User: The target is a response regulator receiver domain-containing protein from Tranquillimonas alkanivorans, and the binder is a nanobody.

Target: MSRLNIIIAEDEALIALDLRCMCEDAGHRVLSEARSAGEARQVFSALVPDLLLTDMDLAEGSDGVEVVRDLRRHAPDTCIVFVTATSDQSTLDRISAVQPDMVLAKPVTELDLERAFRLAQGAVAQSATHGALRHRQPHQGAK

Starting nanobody: QVQLVESGGGLVQPGRSLRLSCAASGYTLVNIRVAWYRQAPGKQRELVASILYGDITNYADSVKGRFTISRDNGKNTVYLQMNSLKPEDTAVYYCNVGRPIYWGQGTQVTVSS

Backbone model:
């Protein structure tokens, strides 16, 4: 399976480190991390990752929904996975508004993340197939 | 590899009900967004319903109150219960996992007198 380029939005440093370690131990690359939606706008703006792992509750009163909406403006095909401790209905309704590909409960396991990796890897493989079929211009403007 | 198989389509009279099934193999549907789409002749594929972690559901306005999406994790299957069917519900219905990664082959639903 392909090596993924991953970004992480998580405001708790030990949880962010744990996620990074699990991603890297699985052979994937963590491109960048952010603790808030404001930081995410700055550090993710030039990135087109395969997978975003985001918490719902982030620093400075920001949330993962903001991160997803901002990212989709320039990386609409990124696989979106929420990793959250929160299970109350109102929070899950807000997460559902951005139609993520998966939601995982904290604490997350390596098995849970492997399922997220397989989902994102499927999307990468499908994009490569479409690019090959469209030959010469696999991305926008590449005439 | 991941396979999605839709079933339960058919020809029905207006006002009747059908239950569609999407059975997955090679991948568990637990904690993953699963959606039903439909495509009528000459139209683009449109979202009908989706189900997410915690059984959070979303519906297109045109089916709200008539259709119900549900999940049985024990059978690794997602259902679409379609009540009060109308001729405008006639379409091929597709199950989808991941956007837009895995699709089933589709099941035809025809609502006519």
């Amino acid at each position: 399976m392909s090596r993924l380029n991953i970004i992480i939005a998580e405001d708790e440093a030990l949880i962010a480190l744990d996620l990074r370690c699990m991603c890297e131990d699985a052979g994937h690359r963590v491109l960048s991390e952010a603790r808030s939606a404001g930081e995410a706008r700055q550090v993710f703006s030039a990135l087109v990752p395969d997978l975003l792992l985001t918490d719902m509750d982030l620093a400075e009163g920001s949330d993962g929904v903001e991160v997803v909406r901002d990212l989709r403006r320039h990386a609409p095909d990124t696989c979106i996975v929420f990793v959250t401790a929160t299970s109350d209905q109102s929070t899950l309704d807000r997460i559902s508004a951005v139609q993520p590909d998966m939601v995982l409960a904290k604490p997350v396991t390596e098995l849970d993340l492997e399922r997220a990796f397989r989902l994102a890897q499927g999307a990468v493989a499908q994009s490569a197939t479409h690019g090959a079929l469209r030959h010469r211009q696999p991305h926008q403007g590449a005439k | 590899q991941v396979q999605l198989v839709e079933s339960g389509g058919g020809l029905v009279q207006p006002g009747r009900s059908l239950r569609l099934s999407c059975a997955a193999s090679g991948y568990t549907l637990v904690n993953i967004r699963v959606a039903w789409y439909r495509q009528a002749p000459g139209k683009q594929r449109e979202l009908v319903a989706s189900i997410l972690y915690g059984d959070i559901t979303n519906y297109a306005d045109s089916v709200k109150g008539r259709f119900t999406i549900s999940r049985d994790n024990g059978k690794n299957t997602v259902y679409l219960q379609m009540n009060s069917l109308k001729p405008e519900d006639t379409a091929v219905y597709y199950c989808n996992v991941g956007r837009p990664i895995y699709w089933g082959q589709g099941t035809q639903v025809t609502v006519s007198s």

What is the site like?

Advisor: It spans helices, strands and loops, mixing hydrophobic target residues such as L92, M102 and L119 with charged ones such as D101, R115 and R118. Numbering is sequential along each chain and follows no antibody scheme. All structures and effects here are computed predictions, untested by experiment.

User: Classify the effect of nanobody mutations Y27R/S50R on affinity: enhancing, neutral, or detrimental?

Advisor: Detrimental, by prediction. This variant adds arginines to CDR1 and CDR2. Neither it nor the start has a reliable pose, so contacts cannot explain the loss. The start remains the reference, meaning the best design so far, on which each variant is built.

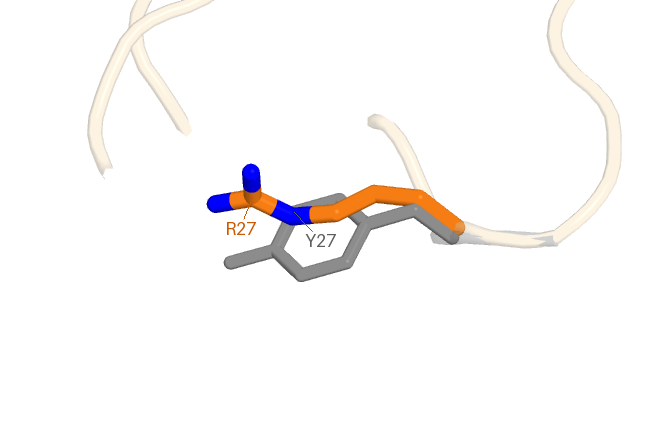
Y27R, with the old binder overlaid on the new pose, the old side chain gray and the new orange; target residues, blue in other close-ups, are too distant to draw. Only one of the repeated predictions is pictured each time, with dashes for its possible hydrogen bonds; the text follows the consensus of the predictions, so the two can differ.

User: Evaluate S50R alone: better binder, worse binder, or equivalent?

Advisor: A worse predicted binder. Replacing this small CDR2 serine with a long, charged side chain is unfavorable even without Y27R. The pose is still too uncertain to say why.

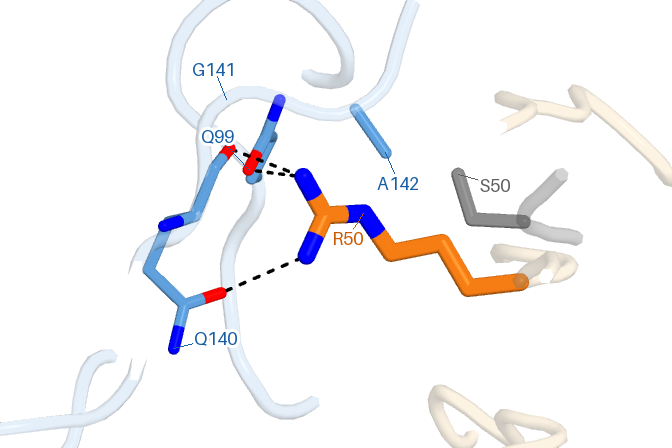
S50R with target Q99, Q140, G141 and A142.

User: Tell me whether R99K affects how the nanobody binds.

Advisor: It doesn't appear to in the predictions. The swap preserves a positive charge in CDR3 and leaves the binding mode unresolved. R99 stays.

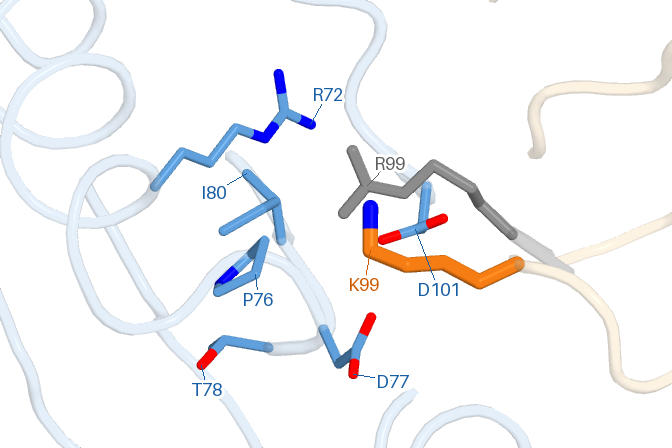
R99K with target R72, P76, D101 and their neighbors.

User: Is P100M enhancing, neutral, or detrimental?

Advisor: Predicted to be strongly enhancing, and it becomes the reference. The nanobody now takes a well-defined pose, with M100 in CDR3 against target R134 and P138. Those contacts may help, or removing proline's backbone constraint may let the loop fit.

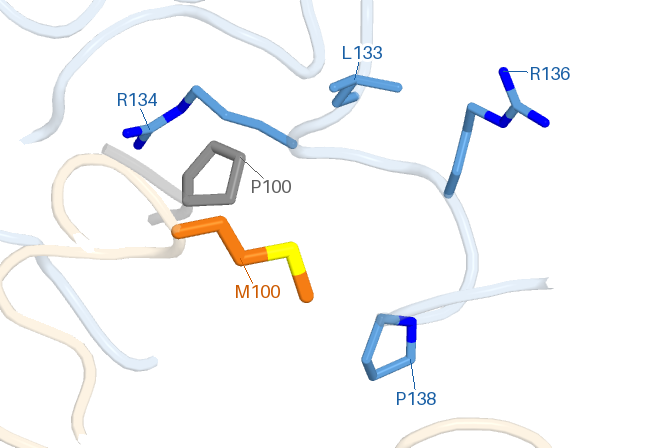
P100M with target L133, R134, R136 and P138.

User: Does I32V make a better, worse, or equivalent binder?

Advisor: A better one, as modelled, and it is carried forward. Both side chains at this CDR1 position rest on target M102 and L119, so the contacts don't explain the gain. Valine, one carbon smaller, may fit that hydrophobic patch more easily.

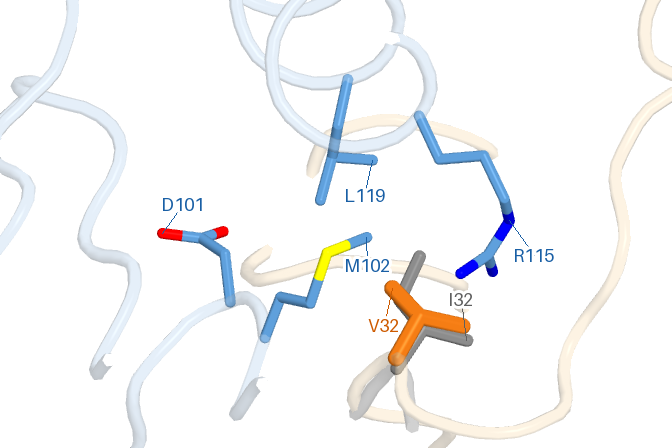
I32V with target D101, M102, R115 and L119.

User: Does Y102V affect binding?

Advisor: It seems to: predicted binding weakens greatly, so Y102 stays. This CDR3 tyrosine lies against target L119 and G122, whereas valine finds no lasting contact and the pose shifts. Binder I101 also loses both residues, while binder M100 picks up L119 and binder R99 trades target R72 for D101. The large ring probably helps seat the whole loop on the helix.

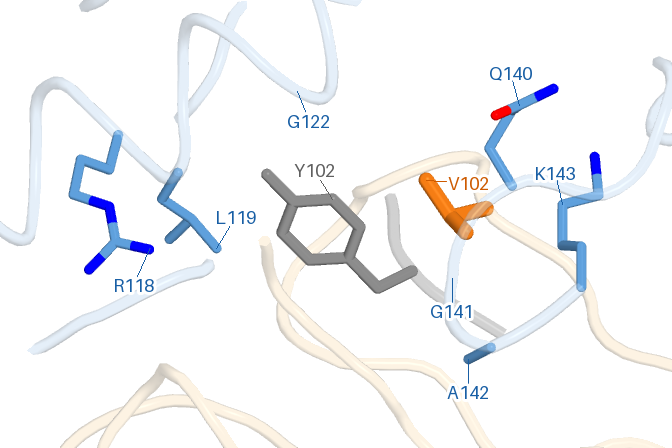
Y102V with target R118, L119, G122 and Q140 through K143.

User: How would you classify G26D?

Advisor: Neutral for predicted affinity, so G26 stays. Both residues hydrogen-bond to target R118 through the CDR1 backbone, and aspartate adds a salt bridge to it. That attraction may only repay the cost of shedding water and losing glycine's flexibility.

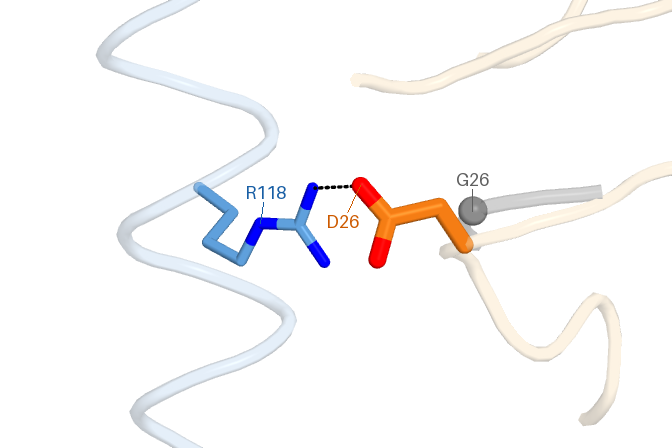
G26D with target R118.

User: Evaluate I101K: better, worse, or equivalent?

Advisor: A far worse binder, by prediction, and it is dropped. In CDR3, isoleucine covers target L119, G122 and A123. Lysine gives up that packing and makes only a backbone hydrogen bond to target Q126. A charged tip likely suits this nonpolar helix face poorly.

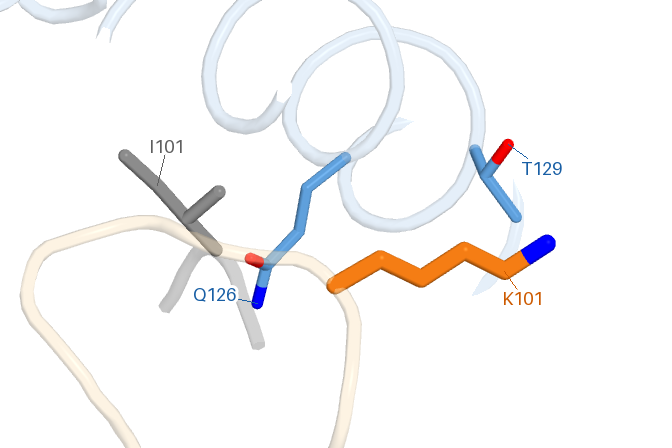
I101K with target Q126 and T129, the old binder overlaid on the new pose.

User: Tell me whether I101Y affects binding.

Advisor: It seems to: modelled binding weakens sharply, so I101 stays. Tyrosine keeps target G122 and A123 but loses L119. Binder R99 gains a salt bridge to target D101 and loses its packing against R72. Both replacements at 101 forfeit L119, suggesting that isoleucine's shape matters along with its hydrophobicity.

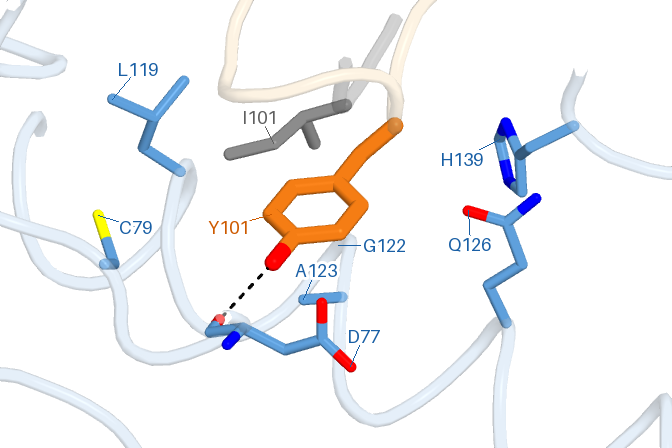
I101Y with target L119, G122, A123 and their neighbors.

User: Classify Y27K: enhancing, neutral, or detrimental?

Advisor: Detrimental to computed affinity, so Y27 stays. This CDR1 tyrosine contacts target M102, R115, R118 and L119 and hydrogen-bonds to the R115 backbone. Lysine retains only L119. Binder T28, V32 and I56 also lose contacts, while N31, Q44 and R99 gain some. The ring and hydroxyl seem hard to replace, and the target's arginines may repel lysine.

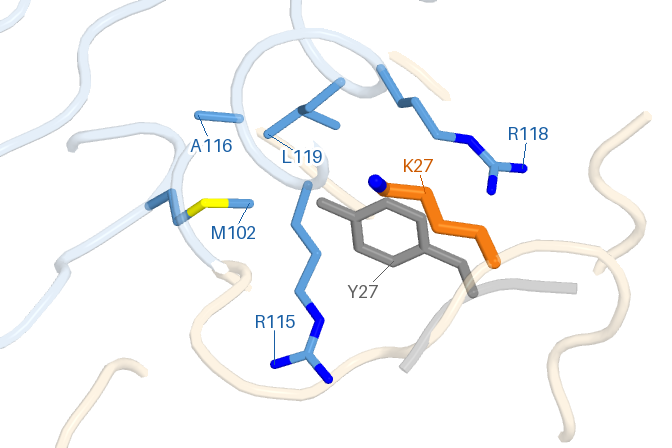
Y27K with target M102, R115, A116, R118 and L119.

User: Is G54F a better, worse, or equivalent binder?

Advisor: Predicted to be worse, so G54 stays. The CDR2 glycine only grazes target L92, while phenylalanine presses against S87 and L92. Binder Y53 gains target A105, but binder I56 loses target S96. The added bulk may disturb how the loop sits.

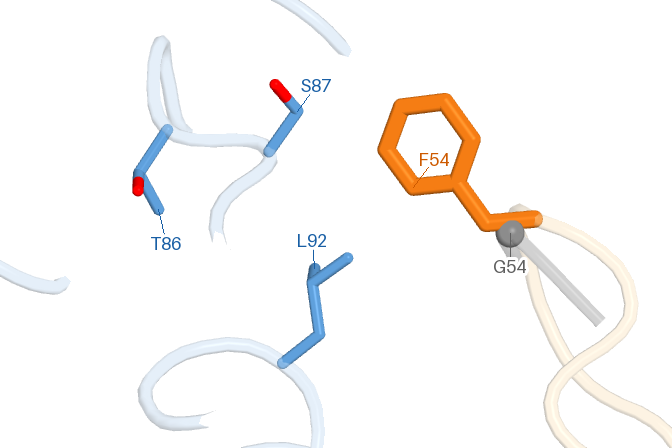
G54F with target T86, S87 and L92.

User: Does I56M change binding?

Advisor: It doesn't appear to, as modelled, and the reference is unchanged. In CDR2, methionine keeps isoleucine's contacts with target L92 and S96 and also reaches D93. Extra nonpolar contact with a charged residue probably offers little.

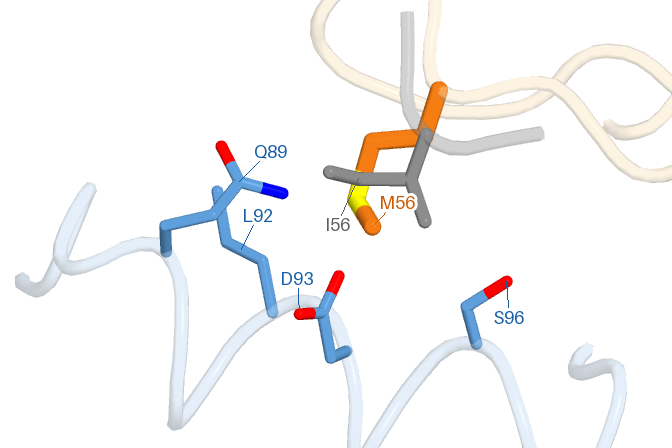
I56M with target Q89, L92, D93 and S96.

User: Classify the effect of N31G/I56V.

Advisor: Enhancing, by prediction, and both mutations enter the reference. In CDR1, glycine keeps the backbone-to-backbone hydrogen bond with target V103 but loses asparagine's bond to R115. In CDR2, valine still meets target L92 and S96. Binder N58 gains a hydrogen bond to S96, while binder V32 loses target L119. Smaller side chains may let the loops settle better, but neither mutation can be credited alone.

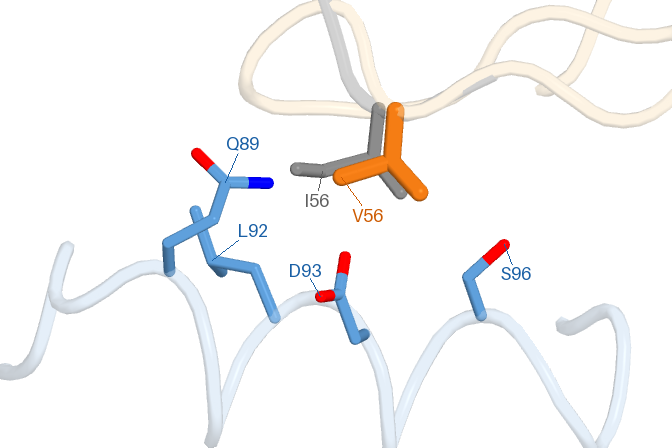
I56V with target Q89, L92, D93 and S96.

User: Evaluate M100G: better, worse, or equivalent?

Advisor: A better predicted binder, and the new reference. Going into this variant, M100 no longer has a stable target contact, and glycine merely brushes target Q126. The benefit plausibly comes from freedom in the CDR3 backbone. That suggests P100M helps more by removing proline than by adding methionine.

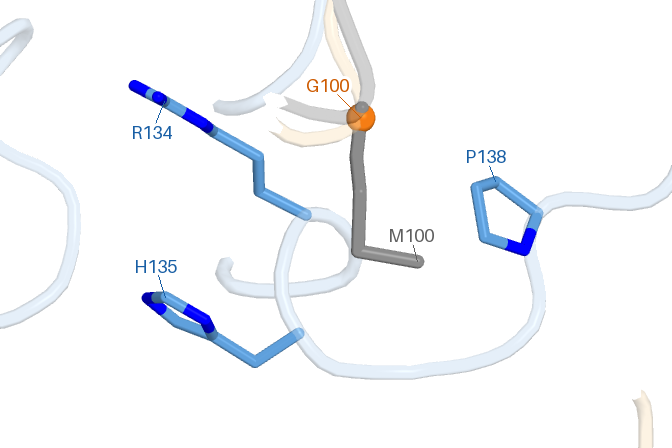
M100G with target R134, H135 and P138.

User: Tell me whether G26S/Y53V affects binding.

Advisor: It seems to: predicted binding weakens, and neither mutation is kept. Serine preserves the CDR1 backbone bond to target R118, and valine in CDR2 still meets target L92 and V103. Elsewhere, hydrogen bonds disappear between binder S50 and target Q99, and between binder R99 and target P76 and D101. These losses may outweigh new contacts from binder Q1 and I101, but the two mutations' effects cannot be separated.

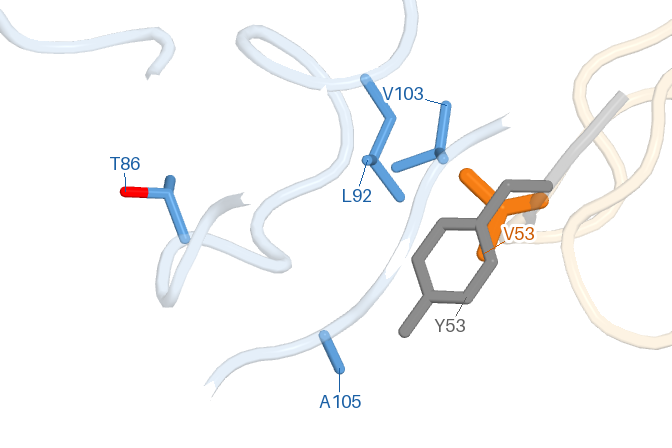
Y53V with target T86, L92, V103 and A105.

User: Which design is best overall?

Advisor: The one carrying N31G/I32V/I56V/P100G. It is predicted to bind far better than the start, with a confidently modelled interface.

Final nanobody: QVQLVESGGGLVQPGRSLRLSCAASGYTLVGVRVAWYRQAPGKQRELVASILYGDVTNYADSVKGRFTISRDNGKNTVYLQMNSLKPEDTAVYYCNVGRGIYWGQGTQVTVSS

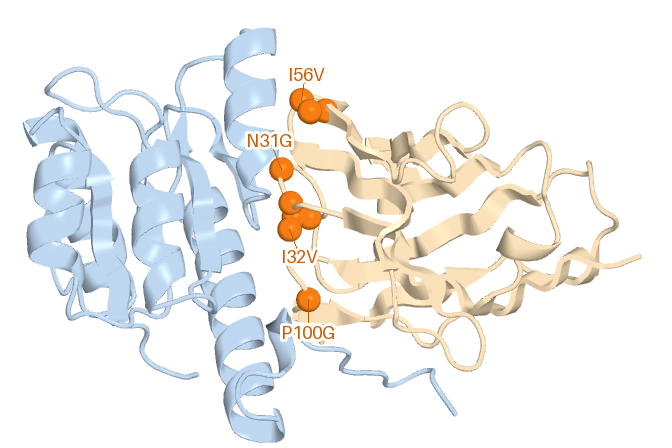
The final complex, target pale blue and binder pale orange, with side chains that differ from the start as orange spheres.

User: What does this target want from a binder?

Advisor: The predictions favor well-fitted hydrophobic packing around target L119. The binder supplies tyrosines at 27 and 102, which also hydrogen-bond to the target's helix backbone, isoleucine at 101, and valine at 32, which touches both M102 and L119 in the final model. Binder L52, Y53 and V56 cover a second patch around target L92, S96 and V103.

Hydrogen bonds complete the interface. The CDR1 backbone engages target D101, V103, R115 and R118, binder R33 and S50 engage target Q99, and binder R99 engages target P76 and D101.

The predictions also favor glycine at binder position 100, and G31 together with V56. They argue against proline at 100, arginine at 50, lysine at 27, lysine or tyrosine at 101, valine at 102 and phenylalanine at 54. An added salt bridge at 26 or a longer reach at 56 brings no expected gain, so fit appears to matter more than extra contacts.